# Substitutions in an antibody Fv against flagellar protein FlbD

The starting design is a 234-residue antibody Fv modelled against several strands and adjoining loops of the flagellar protein FlbD. All structures and binding effects here are computational predictions, with no experimental measurements behind them.

Target: MIKLTRFNGSVFYLNATHIETVEATPDTVITLFNDRKYIVKDSAESVANRVQAFYQNVHPATGIPRIPDDANE

Starting design: VH: QVQLVQSGAEVKKPGASVKVSCKASGYNFLRSFIHWVRQAPGQGLEWMGYILPEVGYTNYHQNFKDRVTMTRDTSISTAYMELSRLRSDDTAVYYCARERPPRRPSRILLPWGQGTTVTVSS VL: DIVMSQSPSSLSASVGDRVTITCKSSQSVLVSLYGRNYLAWYQQKPGKSPKLLIYWASTRASGVPDRFSGSGSGTDFTLTISSLQPEDFATYYCQQSVDSWTFGQGTKLEIK

Structure prediction before any mutation:
């Protein structure tokens, strides 16, 4: 889980394994593999660093299968 | 097929407002930004802003922020752009367009609506 | 705003010619997080809406013929049409999406 702040200031925790992309165009937009988007106040670099830190704390032998998101469509 | 179908041409007087609609079909309306771009006669393309339909978040270009309002009705998959205090130099074709993520593979091209001609004259 | 400047404003060429259109941005459009240039090229034919040709400076959109290619990095970009076809008569726009979304002024391509 990584901690993020929505554009409206509310805090939430997101499973880093669901993230497909993080882009700043110009808002910081997180896109999940199911096409859901979050607009966050965190910079794209900050989000990417947290995702990297999350993966660095994962034991290599456990490999991470993609966890299906609940259907959002 | 992914489509954006816009409302018909409008003729307005200076000082009035115009509201252009953009009805989306063939994809999940909630998941993609809708952009608005205008083109004055014989001129280039001018970006006005975007909206994310799921949450209604908008980001407007500085040139329009005081006069433009972008909204949507998710129940009918329709985005709207309203421009107030119209001037003769607001005469243009107004387009909506769906943003496709640059990194995501897709079989669906980023479509533009057909355009809506707005003429501002006394 | 990042200003996008295209050159030339217009040109004429014959079917089969190789054509190059340039685009220069006032600031880098390279997003270091991904190593990608957020630079797109659009084609617009008279009376029609724009059509996406190229994104990320060099990636062709689905359905775009191989004769269209993009290149460049940072602030200097080119769109190349390797062998002009009659249907390539159009105006071409570059566009950046790093900060706001701004377009070049356009390049009108006339085919003799």
């Amino acid at each position: 889980m990584i901690k993020l702040t929505r554009f409206n200031g509310s805090v939430f925790y997101l499973n880093a394994t669901h993230i497909e992309t993080v882009e700043a165009t110009p808002d910081t937009v997180i896109t999940l593999f199911n096409d859901r988007k979050y607009i966050v106040k965190d910079s794209a670099e900050s989000v990417a660093n947290r995702v990297q830190a999350f993966y660095q704390n994962v034991h290599p032998a456990t490999g991470i299968p993609r966890i299906p998101d609940d259907a959002n469509e | 097929q992914v489509q954006l179908v816009q409302s018909g041409a409008e003729v307005k007087k200076p000082g009035a407002s115009v509201k252009v609609s953009c009805k989306a079909s063939g994809y999940n309306f909630l998941r993609s930004f809708i952009h608005w771009v205008r083109q004055a006669p014989g001129q280039g393309l001018e970006w006005m802003g975007y909206i994310l339909p799921e949450v209604g978040y908008t980001n407007y270009h500085q040139n329009f922020k005081d006069r433009v309002t972008m909204t949507r009705d998710t129940s009918i998959s329709t985005a709207y752009m309203e421009l107030s205090r119209l001037r003769s130099d607001d005469t243009a074709v107004y387009y909506c367009a769906r943003e496709r993520p640059p990194r995501r593979p897709s079989r669906i091209l980023l479509p533009w609506g057909q355009g809506t001609t707005v003429t501002v004259s006394s | 705003d990042i200003v996008m400047s295209q050159s030339p404003s217009s040109l004429s060429a014959s079917v089969g010619d190789r054509v190059t259109i340039t685009c220069k941005s006032s600031q880098s459009v390279l997003v270091s997080l991904y190593g990608r240039n957020y630079l797109a090229w659009y084609q617009q034919k008279p009376g029609k809406s724009p059509k996406l040709l190229i994104y990320w400076a060099s990636t062709r959109a689905s359905g775009v013929p191989d004769r269209f290619s993009g290149s460049g990095s940072g602030t200097d970009f080119t769109l190349t049409i390797s062998s002009l076809q009659p249907e390539d008569f159009a105006t071409y726009y570059c566009q950046q999406s790093v900060d706001s979304w701004t377009f070049g002024q356009g390049t009108k391509l006339e085919i003799k």

Numbering is sequential along each chain, not by an antibody scheme. Heavy Phe33, Leu52, Val55 and Tyr57 cover a patch formed by target Phe7, Val29, Lys37 and Ile39, while heavy Tyr50, Tyr57 and Asn59 hydrogen-bond to target Asp27. Light Tyr34, Tyr38 and Trp101 form hydrogen bonds along target Val22 to Thr25. Each variant is compared with its parent, the best design so far.

## Light L33W

Light Leu33 in CDR-L1 rests against Ala48 in a target helix. Tryptophan is predicted to be neutral, and the parent stays. The larger ring meets the same alanine, apparently adding nothing useful.

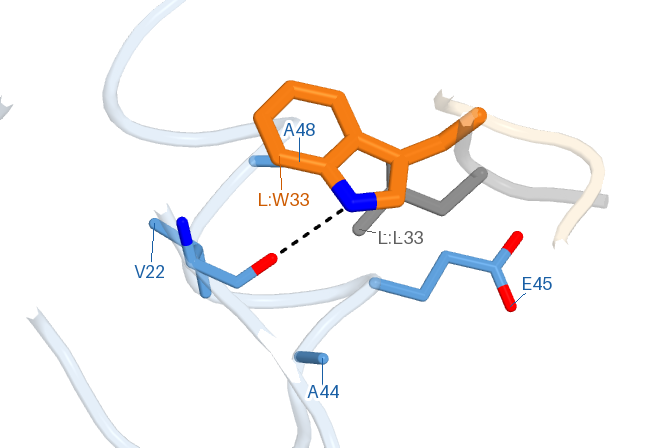
Light L33W near target Val22, Ala44, Glu45 and Ala48, with the old side chain gray, the new one orange and target residues blue. Only one of the repeated predictions is pictured each time, with dashes for its possible hydrogen bonds; only those that persist from model to model count as bonds in the text.

## Heavy Y57M

Heavy Tyr57 in CDR-H2 lies against target Phe7, Asp27 and Ile39 and hydrogen-bonds to the aspartate. Methionine is predicted to be strongly deleterious. No reliable pose emerges, but a flexible, nonpolar chain probably cannot replace both ring and hydroxyl.

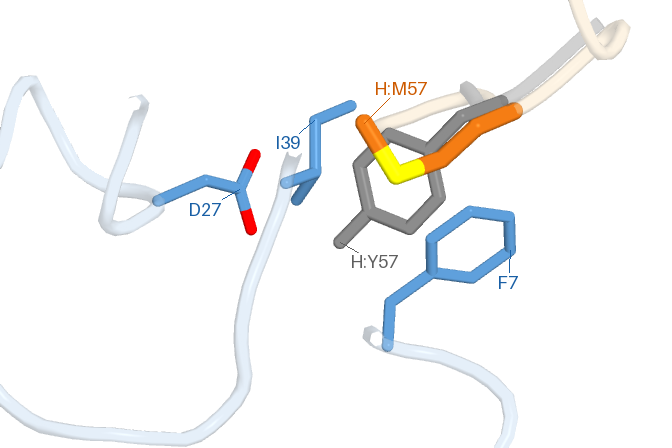
Heavy Y57M overlaid on the parent's pose, with target Phe7, Asp27 and Ile39.

## Light S100Y

Light Ser100 in CDR-L3 only grazes target Pro26. The substitution is predicted to be beneficial and is carried forward. Tyrosine packs against the proline, a pairing that often suits aromatic rings and may explain the gain. Heavy Ser106 also gains a backbone hydrogen bond to target Glu23, while light Trp101 loses its bond to the target Thr25 backbone.

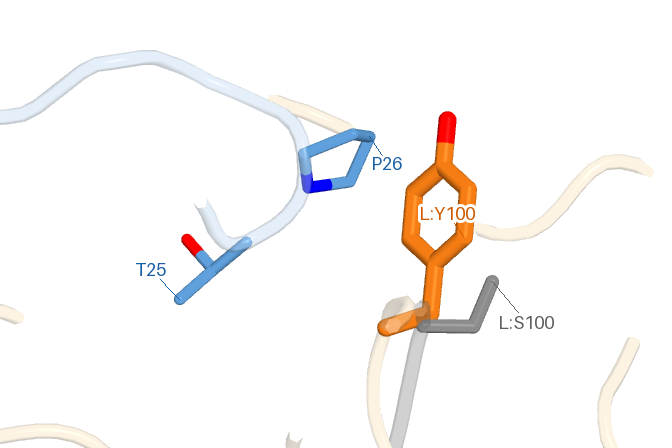
Light S100Y beside target Thr25 and Pro26, with the earlier binder overlaid on the variant's pose.

## Heavy P102G

Heavy Pro102 in CDR-H3 has no persistent target contact. Predicted to be beneficial, the glycine variant becomes the parent. Glycine merely brushes target Glu20, but heavy Arg103 and Arg107 gain salt bridges to target Glu20 and Glu23, respectively. Light Tyr100 adds a backbone hydrogen bond with target Thr25, while heavy Ser106 and light Tyr38 lose their bonds to target Glu23. The effect seems indirect, perhaps through loop rearrangement.

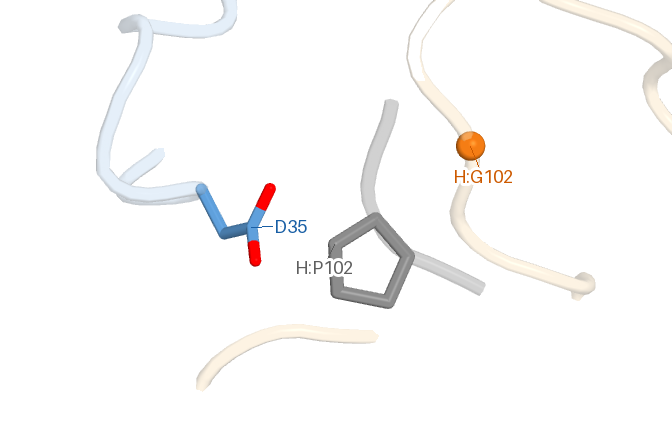
Heavy P102G with target Asp35.

## Light Y100G

Light Tyr100 covers target Pro26 and bonds backbone to backbone with target Thr25. Removing its side chain is predicted to be strongly deleterious. Glycine scarcely reaches either residue, suggesting that the ring supplies packing and helps position the backbone.

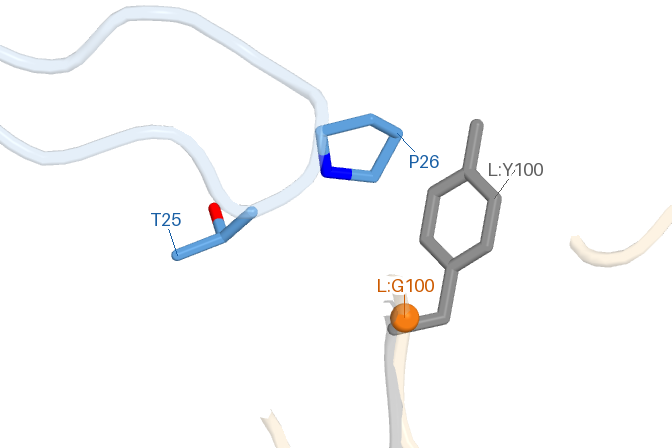
Light Y100G with target Thr25 and Pro26.

## Heavy S32H/light L33Y

Heavy Ser32 in CDR-H1 makes no consistent contact, and light Leu33 now only skims target Val22 and Ala48. Together the substitutions are predicted to be beneficial, and both are kept. The histidine settles against target Asp35, whereas the tyrosine finds no regular partner. A polar ring beside a carboxylate is a plausible gain, but neither substitution can be credited alone.

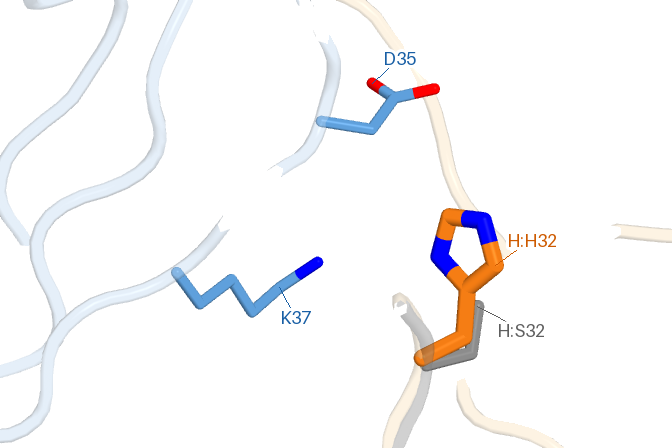
Heavy S32H with target Asp35 and Lys37.

## Heavy R31Q/Y50T

Heavy Arg31 lies against target Asp35 and Arg36, despite the latter's like charge, and makes a backbone hydrogen bond to target Lys37. Heavy Tyr50 hydrogen-bonds to target Thr25 and Asp27. This pair is predicted to be strongly deleterious.

Glutamine keeps only the backbone bond, and threonine makes no lasting contact. Heavy Asn59, heavy Arg103 and light Tyr100 also lose their polar links to target Asp27, Glu20 and Thr25, respectively. Either substitution could be responsible.

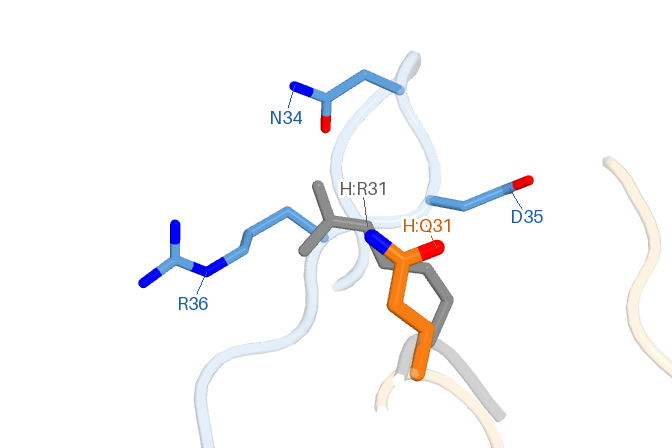
Heavy R31Q with target Asn34, Asp35 and Arg36.

## Heavy F33L

Heavy Phe33 in CDR-H1 presses on target Val29 and Lys37. Leucine is predicted to be highly deleterious, leaving the binding pose uncertain. Hydrophobicity alone seems insufficient, and the ring's reach and flat face may matter.

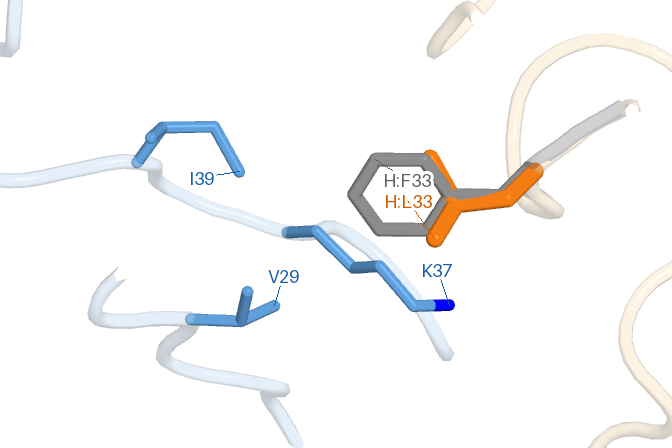
Heavy F33L overlaid on the parent's pose, with target Val29, Lys37 and Ile39.

## Heavy R31T/R103N

Heavy Arg31 contacts target Asp35 through Lys37, and heavy Arg103 forms a salt bridge with target Glu20. Replacing both is predicted to be strongly deleterious. The variant cannot be placed reliably. Losing long, positive side chains near target carboxylates is a likely cause, though their separate shares are unknown.

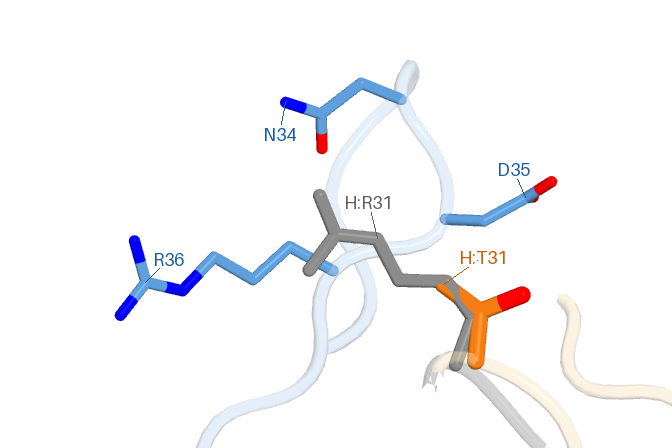
Heavy R31T overlaid on the parent's pose, with target Asn34, Asp35 and Arg36.

## Heavy G102P

Heavy Gly102 has no stable target contact in this parent. Restoring proline is predicted to be beneficial, giving a new parent. Proline also stays clear, but heavy Arg104 takes over the target Glu20 salt bridge from heavy Arg103 and packs against target Glu20 and Thr21. Heavy Tyr50 loses its bond to target Thr25, and heavy Pro105 leaves target Glu23.

The opposite substitution was favored earlier, so neither residue is inherently superior. The intervening heavy S32H/light L33Y may alter which loop arrangement fits, but the contacts do not settle this.

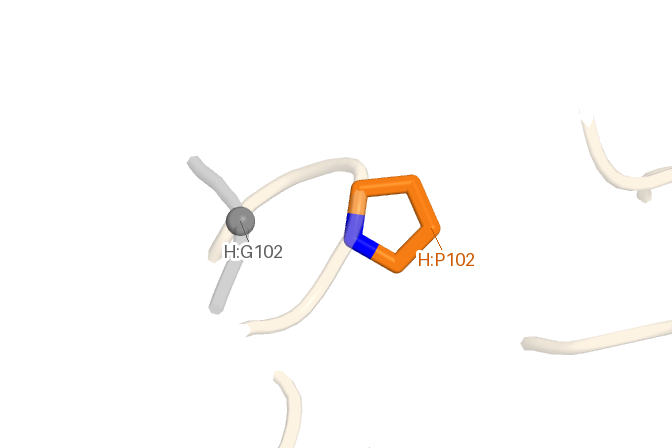
Heavy G102P, with no target residue near enough to draw.

## Heavy F33E/Y57N

Heavy Phe33 covers target Val29, Lys37 and Ile39, while heavy Tyr57 engages target Phe7, Asp27 and Ile39. The combination is predicted to be severely deleterious and yields no dependable pose. As with the single substitutions at these positions, lost aromatic packing is the probable reason.

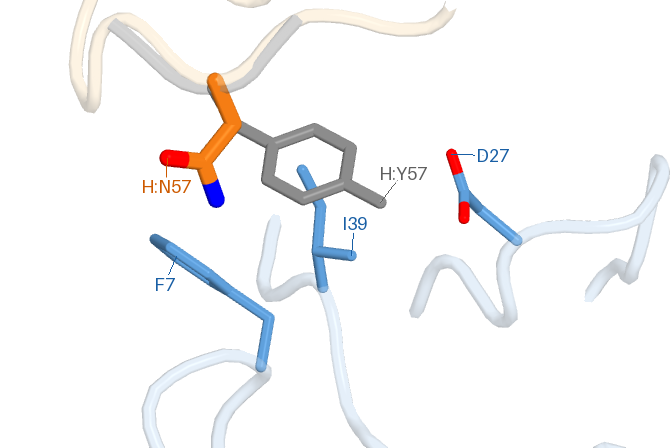
Heavy Y57N overlaid on the parent's pose, with target Phe7, Asp27 and Ile39.

## Heavy Y50N

Heavy Tyr50 in CDR-H2 hydrogen-bonds to target Asp27. Asparagine is predicted to be strongly deleterious. Although polar, it appears too short to maintain contact. Heavy Asn59 also loses its bond to target Asp27, and heavy Val55 leaves target Phe7, suggesting that the tyrosine helps seat this loop.

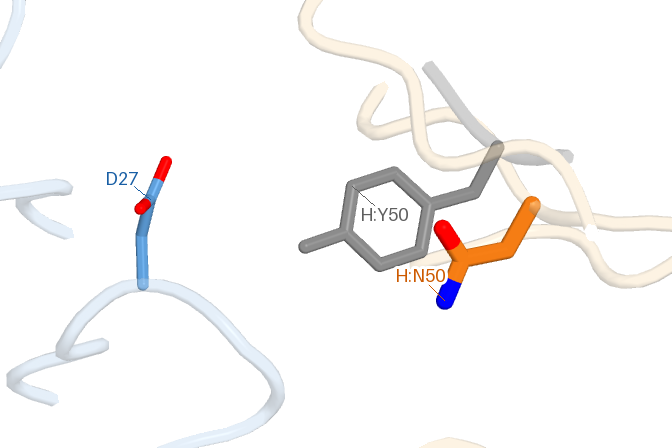
Heavy Y50N with target Asp27.

## Heavy R107M

Heavy Arg107 in CDR-H3 lies along target Glu23 and hydrogen-bonds to target Thr25. With methionine, the variant is predicted to be highly deleterious and has no trustworthy pose. Methionine keeps much of the length, so the missing charge and hydrogen-bond donors probably matter.

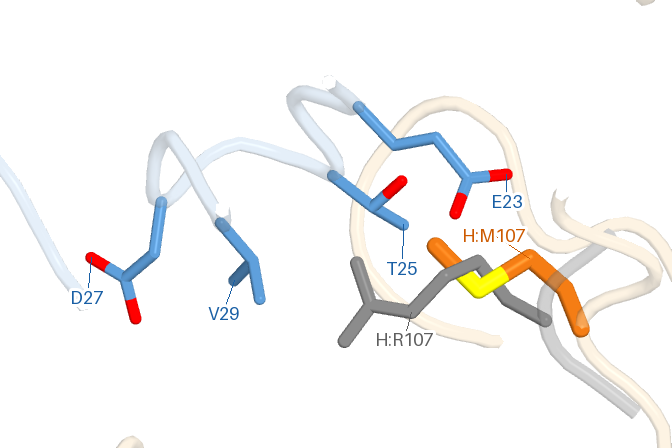
Heavy R107M overlaid on the parent's pose, with target Glu23, Thr25, Asp27 and Val29.

## Light Y38Q

Light Tyr38 in CDR-L1 packs against and hydrogen-bonds to target Glu23. The substitution is predicted to be strongly deleterious. Glutamine hardly reaches the glutamate, heavy Ser106 loses its bond there, and heavy Arg104 loses packing against target Glu20 and Thr21. New contacts from heavy Tyr50, Pro105 and Arg107, including a salt bridge to target Glu23, apparently fail to compensate.

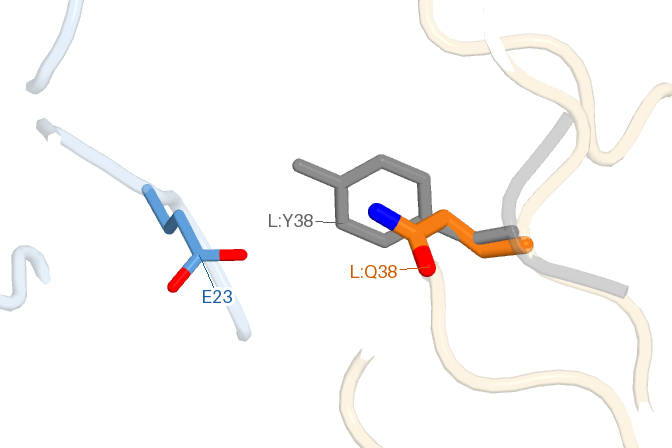
Light Y38Q with target Glu23.

## Light V98Y

Light Val98 in CDR-L3 makes glancing contact with target Ala24 and Thr25. Tyrosine here is predicted to be strongly deleterious. Its contacts are equally marginal and do not explain the result, although crowding of neighboring loops is possible.

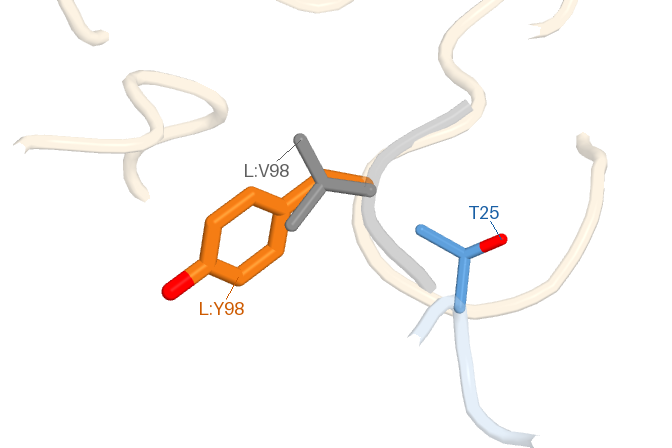
Light V98Y with target Thr25.

## Heavy R107N

The parent's heavy Arg107 meets target Glu23 and bonds to target Thr25. Shortening it to asparagine is predicted to be severely deleterious. Asparagine holds neither contact, heavy His32 leaves target Asp35, and heavy Arg104 leaves target Thr21. Taken with the methionine variant, this suggests a need for both reach and a charged, hydrogen-bonding tip.

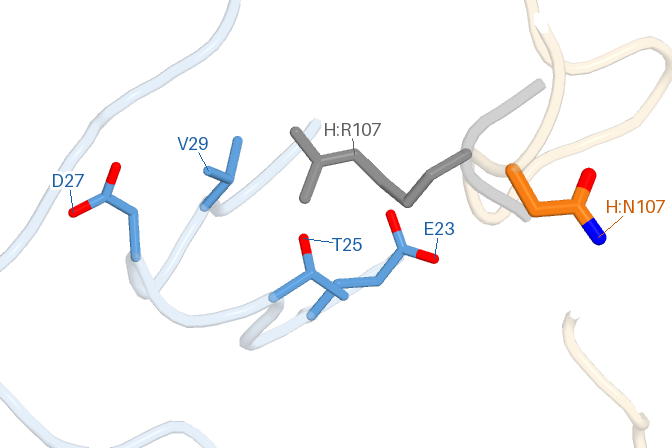
Heavy R107N with target Glu23, Thr25, Asp27 and Val29.

## The resulting design

The best design is the heavy G102P variant, which differs from the start by heavy S32H and light L33Y/S100Y. Together these are predicted to be strongly beneficial, and the interface is modelled with confidence.

Final design: VH: QVQLVQSGAEVKKPGASVKVSCKASGYNFLRHFIHWVRQAPGQGLEWMGYILPEVGYTNYHQNFKDRVTMTRDTSISTAYMELSRLRSDDTAVYYCARERPPRRPSRILLPWGQGTTVTVSS VL: DIVMSQSPSSLSASVGDRVTITCKSSQSVLVSYYGRNYLAWYQQKPGKSPKLLIYWASTRASGVPDRFSGSGSGTDFTLTISSLQPEDFATYYCQQSVDYWTFGQGTKLEIK

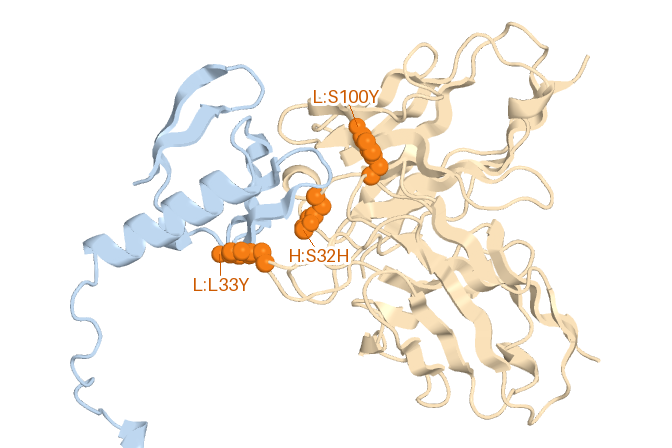
The whole final complex, with the target pale blue, the binder pale orange and side chains that differ from the start as orange spheres.

## What FlbD wants from a binder

The predictions favor aromatic rings at heavy 33 and 57 over target Phe7, Val29, Lys37 and Ile39, and at light 100 against target Pro26. They also favor hydrogen-bond donors that reach the target's carboxylates: heavy Tyr50, Tyr57 and Asn59 around target Asp27, and light Tyr38 at target Glu23.

Long, positive CDR-H3 side chains suit the acidic strand, with heavy Arg107 beside target Glu23 and heavy Arg104 bridging to target Glu20 and Asp35. Heavy Arg31 and His32 near target Asp35 are supported only by paired substitutions. Light 33 tolerates several large side chains, and the preference at heavy 102 depends on context.

The predictions disfavor replacing the central rings with smaller or flexible side chains, even of similar polarity, removing the charge at heavy 107, or placing a bulky ring at light 98.